# Reading the surface of a Pseudomonas transposase with a minibinder

A tryptophan sits on a strand of this putative Pseudomonas transposase, beside helices that mix hydrophobic side chains with many arginines. That surface is the site for a helical, 90-residue minibinder. Every structure and effect here is computed by a model that predicts the complex and rates its interface, and none is measured.

Target sequence: MAKELQQKGHRIGRYLARSLMREAGIASRQRRRHKYKSSGVEALVAPHVLKREFDVTAVNQVWCGDVTYIKVGKRWMYFAAVLDLFARRIVGWSFSMISDATLTCEALRMAVELRGRPKEVLFHSDQGCQYTSHKFRNELLAHGLRQSMSRKGECWDNAPMERFFGSLKSEWVPETGYASEHEARADVQRYVSRYNITRLHSYNDYRSPVVSERLAA

Starting binder: MSEEEKVEIAVDQLRSWAYQMVLNFDEESVEDFLPMFKDLVEFLGEDVSEEKKREAIKRLKETYKGVTEFDIEREAEEFREFLEELRESQ

The two are predicted to dock like this:
């Protein structure tokens, strides 16, 4: 194996690995009985202004989508993610050097496939052109999903996603960015995996997204 | 957390990684996924050699080579057997 690949693997994850392991260890093994509520789910489709009416009681009721950018050399790599509000789990994602509807369609397609092609999921996003395009709207329709968008300049309903992107950038991504798209893709995917498996949330009674979903099933 | 619940978590994670393998892959994908395998194994409380982890990733890649559409239920069953083999090899 080339020496460069070994050093690259060390550098990519090193700054944040210790921080995430410490975070993951703080409240591990804290378990509480989960009460699952399935009634009233369909009535939760609401304008973003009524955020408290996003009473998510099961997986695959409301998904949020957003896009961020990560430095790769002197360019930007765009990272689209889909987050399930039930346990704050990232359920789909994609990367591209171009920020367009193809990027967001691919992230949505992943979420749909891996979640078992659920119907009537409410997909929420801002009014970015990637989400208002005919291509993206047709993708949602083809999968039997509904669409909701925040009003222009209002970002409160995307707070869980903003927290995820913020943590990714402040705790994981190197300050200098990545040297190549390949490195960036691999390292960011590792963060998604660690976030889903080990990141504890007070919203989930101090469980990770994946653990919280498993216990609810 | 029960052993069955841990296996279900691992199956779910490996399916998401296999999806990304299918979309993006050449032979170097083994090295890309090895760190995530390490993280998962640590989460499960297992200790599996680097050689076995690499073999596992190659097996996943071979399993999904050429797949254009996922059959989630079939894949979950295959992943369970795969994970139990990995666990027993400790």
């Amino acid at each position: 194996m080339a020496k460069e690949l070994q050093q690259k693997g060390h550098r990519i994850g090193r700054y944040l690995a210790r921080s995430l392991m410490r975070e993951a260890g703080i409240a591990s093994r804290q378990r509480r009985r989960h009460k699952y509520k399935s009634s009233g789910v369909e009535a939760l489709v609401a304008p973003h202004v009524l955020k408290r009416e996003f009473d998510v009681t099961a997986v695959n009721q409301v998904w949020c989508g957003d896009v961020t950018y990560i430095k790769v050399g002197k360019r930007w790599m765009y990272f689209a993610a889909v987050l399930d509000l039930f346990a704050r789990r990232i359920v789909g994602w994609s990367f591209s050097m171009i920020s367009d509807a193809t990027l967001t369609c691919e992230a949505l397609r992943m979420a749909v496939e891996l979640r078992g092609r659920p119907k009537e999921v409410l997909f929420h996003s801002d009014q970015g052109c990637q989400y208002t395009s005919h291509k993206f709207r047709n993708e949602l329709l083809a999968h039997g999903l509904r669409q909701s968008m925040s009003r222009k300049g209002e970002c409160w309903d995307n707070a869980p996603m903003e927290r995820f992107f913020g943590s990714l950038k402040s705790e994981w991504v190197p300050e200098t960015g990545y040297a190549s798209e390949h490195e960036a893709r691999a390292d960011v995917q590792r963060y998604v995996s660690r976030y889903n498996i080990t990141r504890l949330h007070s919203y989930n009674d101090y469980r990770s997204p994946v653990v919280s979903e498993r216990l609810a099933a | 957390m029960s052993e069955e619940e841990k296996v279900e978590i691992a199956v779910d994670q490996l399916r998401s990684w296999a999806y990304q393998m299918v979309l993006n892959f050449d032979e170097e994908s083994v090295e890309d996924f090895l760190p995530m395998f390490k993280d998962l194994v640590e989460f499960l409380g297992e200790d599996v050699s680097e050689e076995k982890k690499r073999e596992a990733i190659k097996r996943l890649k071979e399993t999904y080579k050429g797949v254009t559409e996922f059959d989630i239920e079939r894949e979950a069953e295959e992943f369970r057997e795969f994970l139990e083999e990995l666990r027993e090899s400790q």

The binder's first helix runs past target R214, I197, W93 and M110, and its second lies along the target helix carrying H182, R190 and R194. Each variant is built on the running best and compared with it.

## The second helix and the binder's N-terminal end

We begin with E31R, which is predicted to bind more loosely than the starting design. Neither the glutamate nor the arginine at this second-helix position holds a steady target contact. The pose shifts, perhaps because extra positive charge suits an arginine-rich site poorly, but no contact explains the result.

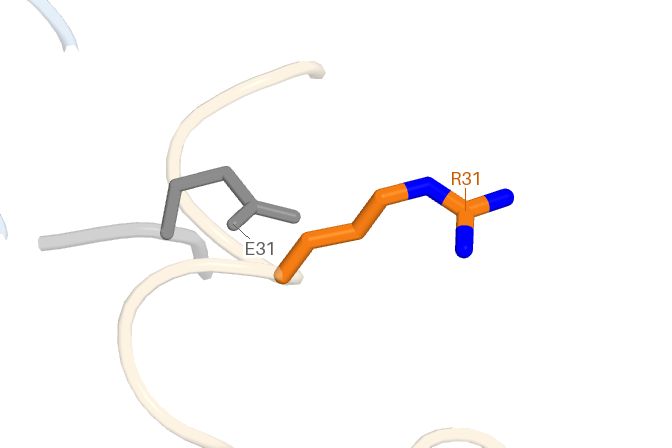
E31R, with the old side chain in gray and the new in orange; target residues are blue in these close-ups, though none is near enough to appear here. Here and below, any dashes link polar atoms that lie close in one sampled model; the discussion ignores those that don't recur across predictions.

Introduced together, E5W, I9Y and D32S greatly impair predicted binding. In the starting design, binder E5 rests against target R214, I9 against V210 and R214, and D32 hydrogen-bonds to H182 while touching A186. The model cannot place the variant with confidence. Crowding by the aromatics or loss of the aspartate could be responsible.

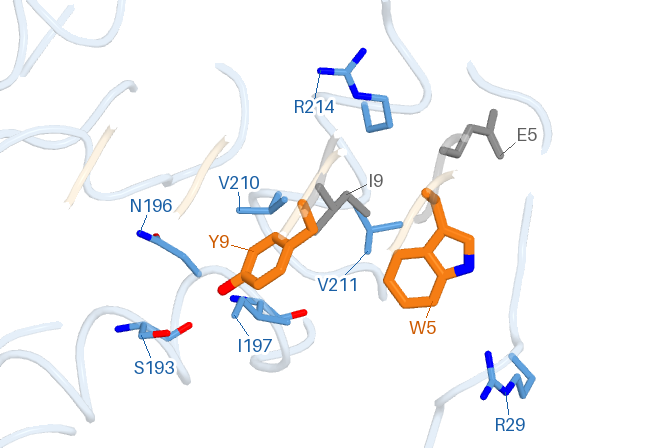
E5W and I9Y, overlaid on the earlier pose near target I197, V210, V211 and R214.

For F43D, the predicted verdict is a much weaker binder. Binder F43, on the second helix, covers target I197 and V211, and with aspartate there no reliable pose emerges. A small, charged side chain is presumably a poor cover for this hydrophobic patch.

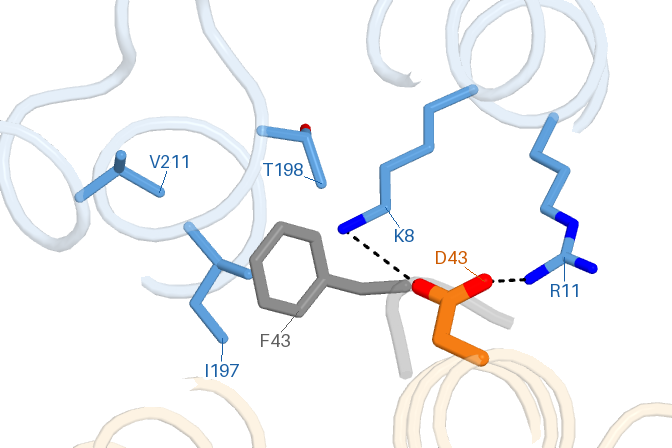
F43D with target I197, T198 and V211.

## The middle of the first helix and its neighbors

The variant with Q13E, S16A and K53I is predicted to be tighter and becomes the running best. Binder Q13 lay against target I197, and E13 keeps that contact while adding a hydrogen bond to S193. Position 16 still only grazes W93, M110 and L114, and position 53, on the third helix, stays off the target. As the pose adjusts, binder I9 reaches I197 and Y19 leaves L114. The hydrogen bond is a plausible contributor, though the substitutions are not tested separately.

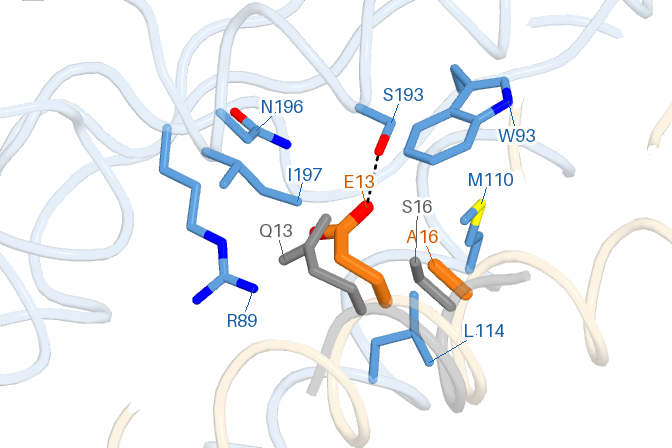
Q13E and S16A with target R89, W93, M110, L114, S193 and I197.

Y19W has no clear effect on predicted binding and is not kept. Binder Y19 lies on target M110 and E113, and tryptophan does the same while extending to R109. Elsewhere, binder D12 loses its salt bridge to R89. Either aromatic ring seems able to cover this spot.

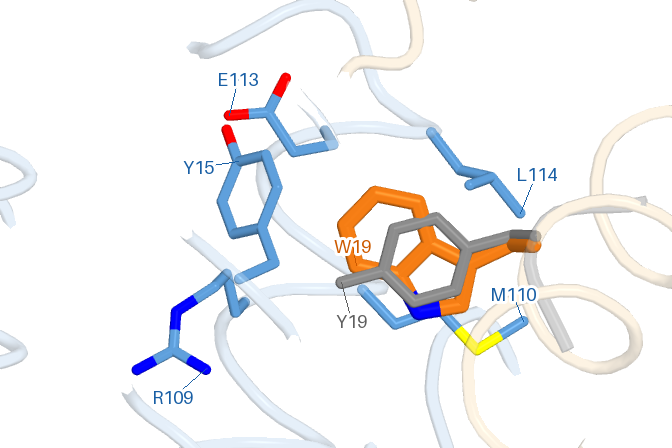
Y19W with target R109, M110, E113 and L114.

D39F yields a weaker binder in the prediction. On the second helix, D39 forms salt bridges with target R190 and R194. Phenylalanine trades them for packing against S193, R194, I197 and T198. Binder W17 gains a hydrogen bond to S193, while D32 slips off A186 and I72 off L114. Charge pairing appears to be worth more here than broader packing.

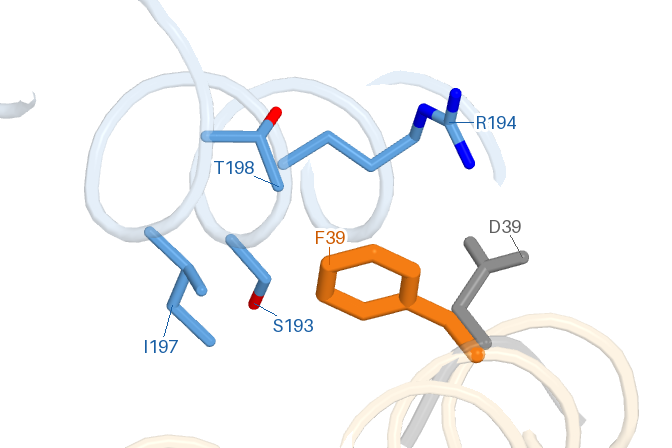
D39F with target S193, R194, I197 and T198.

Y19K, M36Y and I72W together give a variant expected to be looser than the running best. Binder K19 forms a salt bridge with target E113 but gives up the ring's contact with M110. Position 36 moves from R190 to S193, while position 72, on the fourth helix, stays on L114. The binder adopts a different pose, so the cost is hard to assign to any one substitution.

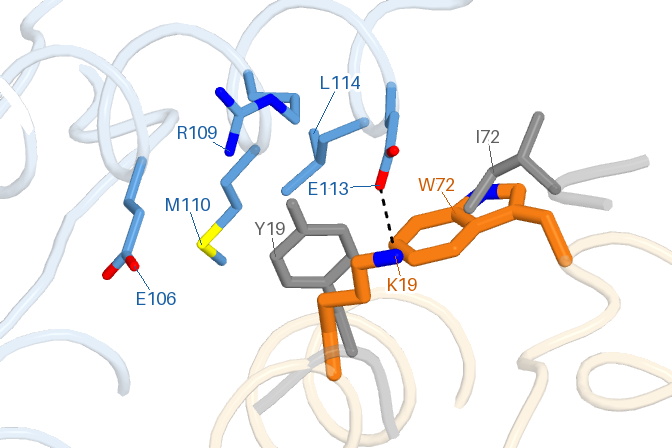
Y19K and I72W with target R109, M110, E113 and L114.

Combining M1A, R15F and A16Y impairs predicted binding. Binder Y16 reaches much further than alanine, touching target R89, V91, W93, M110 and L114, and Y19 regains L114. However, A1 loses methionine's contact with V211, F15 cannot make arginine's hydrogen bond to the L114 backbone, and binder E13 lets go of S193. The added packing apparently fails to repay these losses.

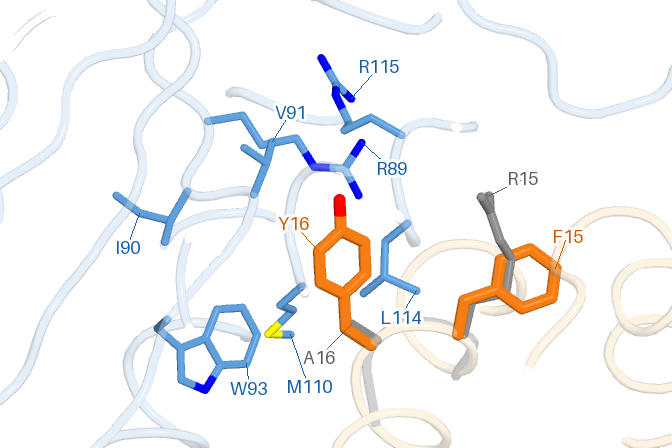
R15F and A16Y with target R89, V91, W93, M110 and L114.

With Y19E, the model expects a far weaker binder. Where tyrosine covered target M110 and E113, glutamate only brushes E113, a residue of like charge. The binder shifts: I9 exchanges I197 for V211, A16 meets L114, and the D12–R89 and E13–S193 links to the target disappear. Set beside the tryptophan and lysine variants, this suggests that position 19 needs a broad, uncharged surface.

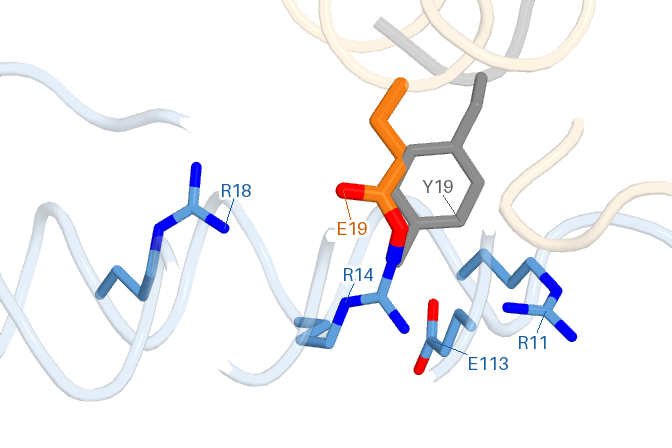
Y19E with target R11, R14, R18 and E113.

## The flanks of the interface

D12E, L23Y and D32F are predicted to loosen binding. Binder E12 keeps the salt bridge to target R89 and adds one to R214, but also comes close to the negative E213. Y23 loses leucine's faint touch on E106, and F32 lies against H182 as well as A186. Binder I9 also leaves I197. That loss or the charge repulsion may outweigh the gains.

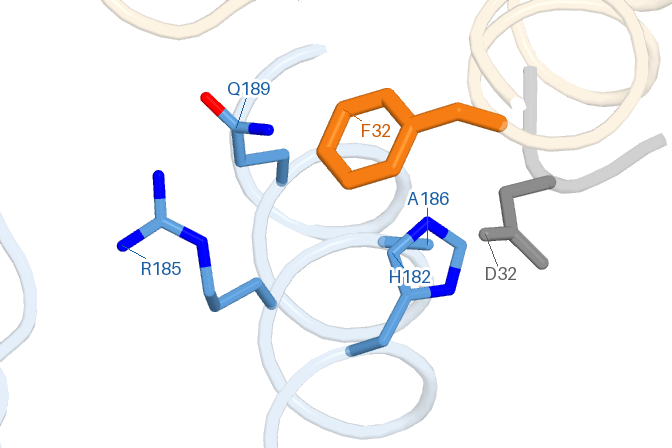
D32F with target H182, R185, A186 and Q189.

F70L, in a binder loop, improves predicted binding and joins the running best. The phenylalanine only skimmed target E113 and R117, and leucine has no steady target contact. In the shifted pose, binder D12 switches its salt bridge from R89 to R214, and E27 pairs with R185. The benefit looks indirect, and position 70's own contacts do not account for it.

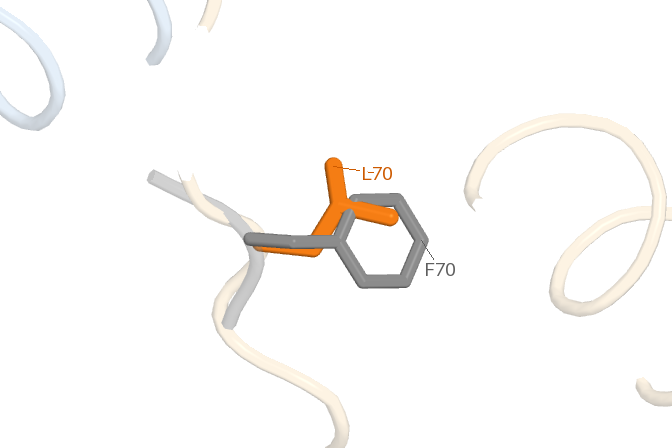
F70L, with no target residue close enough to be drawn.

The D12W, W17H and E28Y variant comes out as a much poorer binder in the model. Binder W12 swaps the salt bridge to target R214 for packing on R89, V91 and L114. H17 just reaches Q189 and S193, where tryptophan had no steady contact. In the loop, E28 touched H182 and paired with R185, whereas Y28 leans on R185 and hydrogen-bonds to Q189. The pose is different, possibly because acidic anchors on both flanks vanish at once.

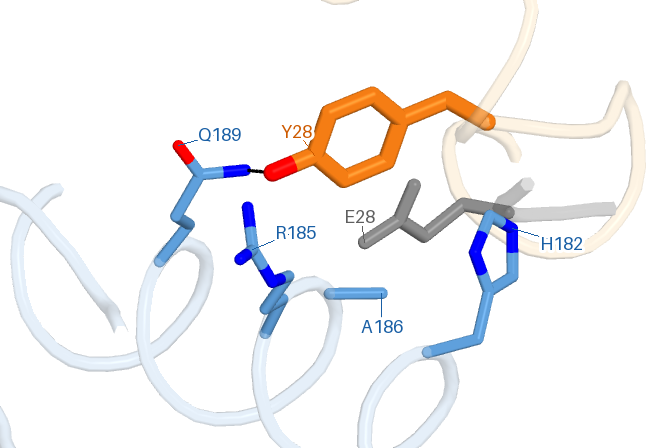
E28Y with target H182, R185, A186 and Q189.

## Around target W93, S193 and H182

With Q20E, F25L and E27S, the variant is modelled as far looser than the running best. Binder Q20 hydrogen-bonds to the backbone of target W93 and lies against W93, M110 and Q189, while E20 touches only F95 and Q189. L25 loses a marginal contact with Q189, and S27 gives up the R185 salt bridge, just grazing H182. The links from binder E28 to R185 and D32 to H182 also go. A charge near hydrophobic residues could be costly, as could the loss of these polar links.

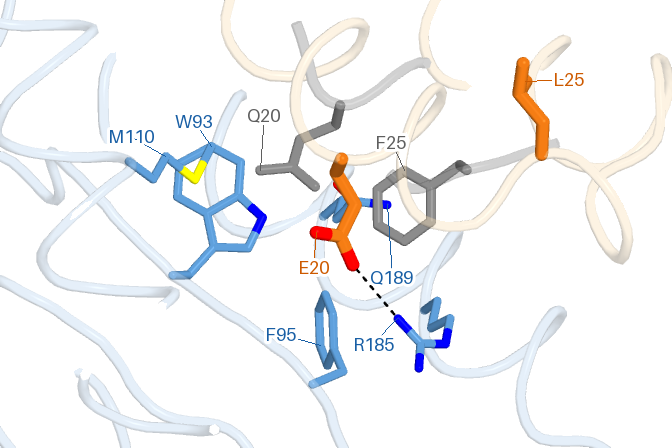
Q20E and F25L with target W93, F95, M110, R185 and Q189.

Introducing Q20L, M36L and E46L improves predicted binding, and all three are carried forward. Binder L20 stays on target M110 and Q189 but loses glutamine's hydrogen bond and packing with W93. L36 rests on R190 as methionine did, and loop position 46 remains out of contact. The D12–R214 and E27–R185 salt bridges are lost too. Leucine may suit the neighborhood of M110, but the contacts offer no clear explanation for the gain.

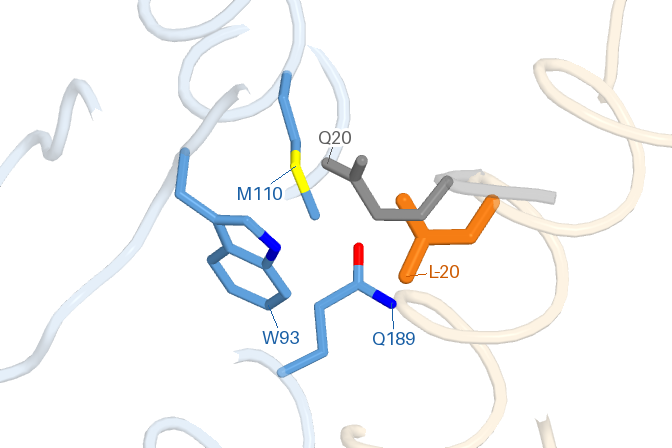
Q20L with target W93, M110 and Q189.

For E13K, the predicted verdict is a severely impaired binder. Binder E13 hydrogen-bonds to target S193 and lies against I197, and with lysine the model finds no trustworthy arrangement. Since glutamine and glutamate both fit here, the likely problem is a positive charge that cannot accept the hydrogen bond and faces an already positive site.

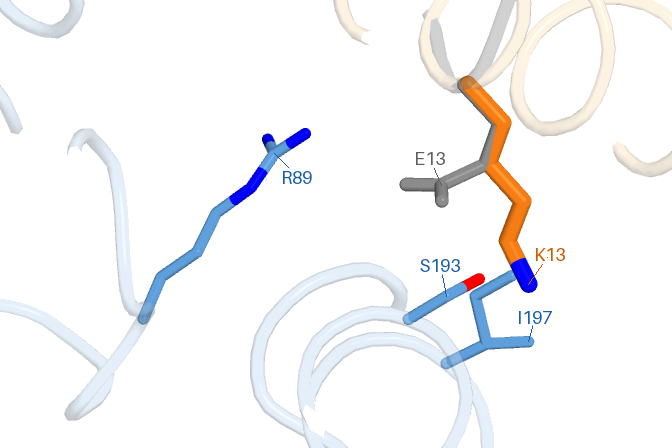
E13K, overlaid on the earlier pose near target R89, S193 and I197.

The variant with M1I, E28D and D32L is predicted to bind more loosely than the running best. Binder I1 makes firmer contact with target V211, and D28 keeps only a faint touch on H182, losing those on R185 and Q189. L32 packs against H182 and A186 but cannot make aspartate's hydrogen bond to H182. Binder E5 and E27 gain salt bridges to R214 and R185, and L20 reaches W93, so the lost hydrogen bond is a suspect, though not an isolated one.

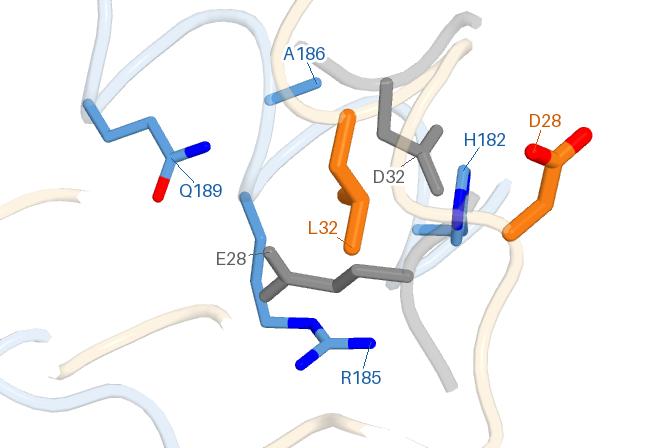
E28D and D32L with target H182, R185, A186 and Q189.

## The whole interface

The best design carries Q13E, S16A, Q20L, M36L, E46L, K53I and F70L. It is predicted to bind far better than the starting design, with a confidently modelled interface.

Final binder: MSEEEKVEIAVDELRAWAYLMVLNFDEESVEDFLPLFKDLVEFLGLDVSEEKIREAIKRLKETYKGVTELDIEREAEEFREFLEELRESQ

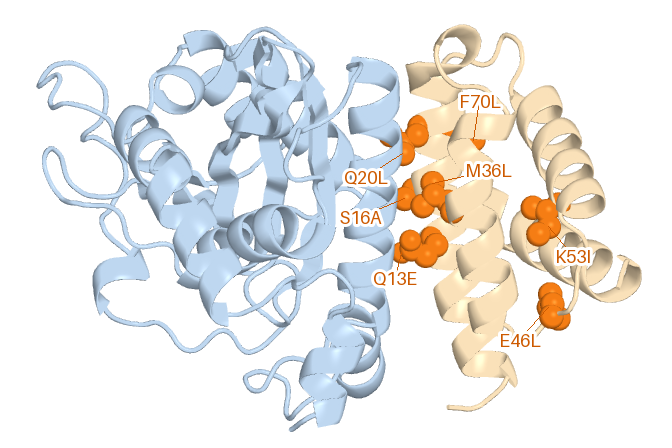
The final complex, with the target in pale blue, the binder in pale orange and the side chains that differ from the start as orange spheres.

The predictions favor hydrophobic cover for two patches on this target. Binder I9 and F43 meet target I197, with I9 also on V210 and, alongside E8, on R214. Binder Y19, L20 and I72 cover the region around target M110 and L114, and either tyrosine or tryptophan serves at position 19.

Along the target helix from H182 to R194, the predictions favor well-placed acids: binder D39 pairing with R190 and R194, E13 hydrogen-bonding to S193, and, less certainly, D32 at H182. Binder P35 and L36 pack against R190.

The clearest things to avoid are an acid at binder position 19 or 43, lysine at 13, and an aromatic in place of D39. Extra bulk and extra salt bridges do not reliably improve predicted binding, especially when they come at the expense of these contacts.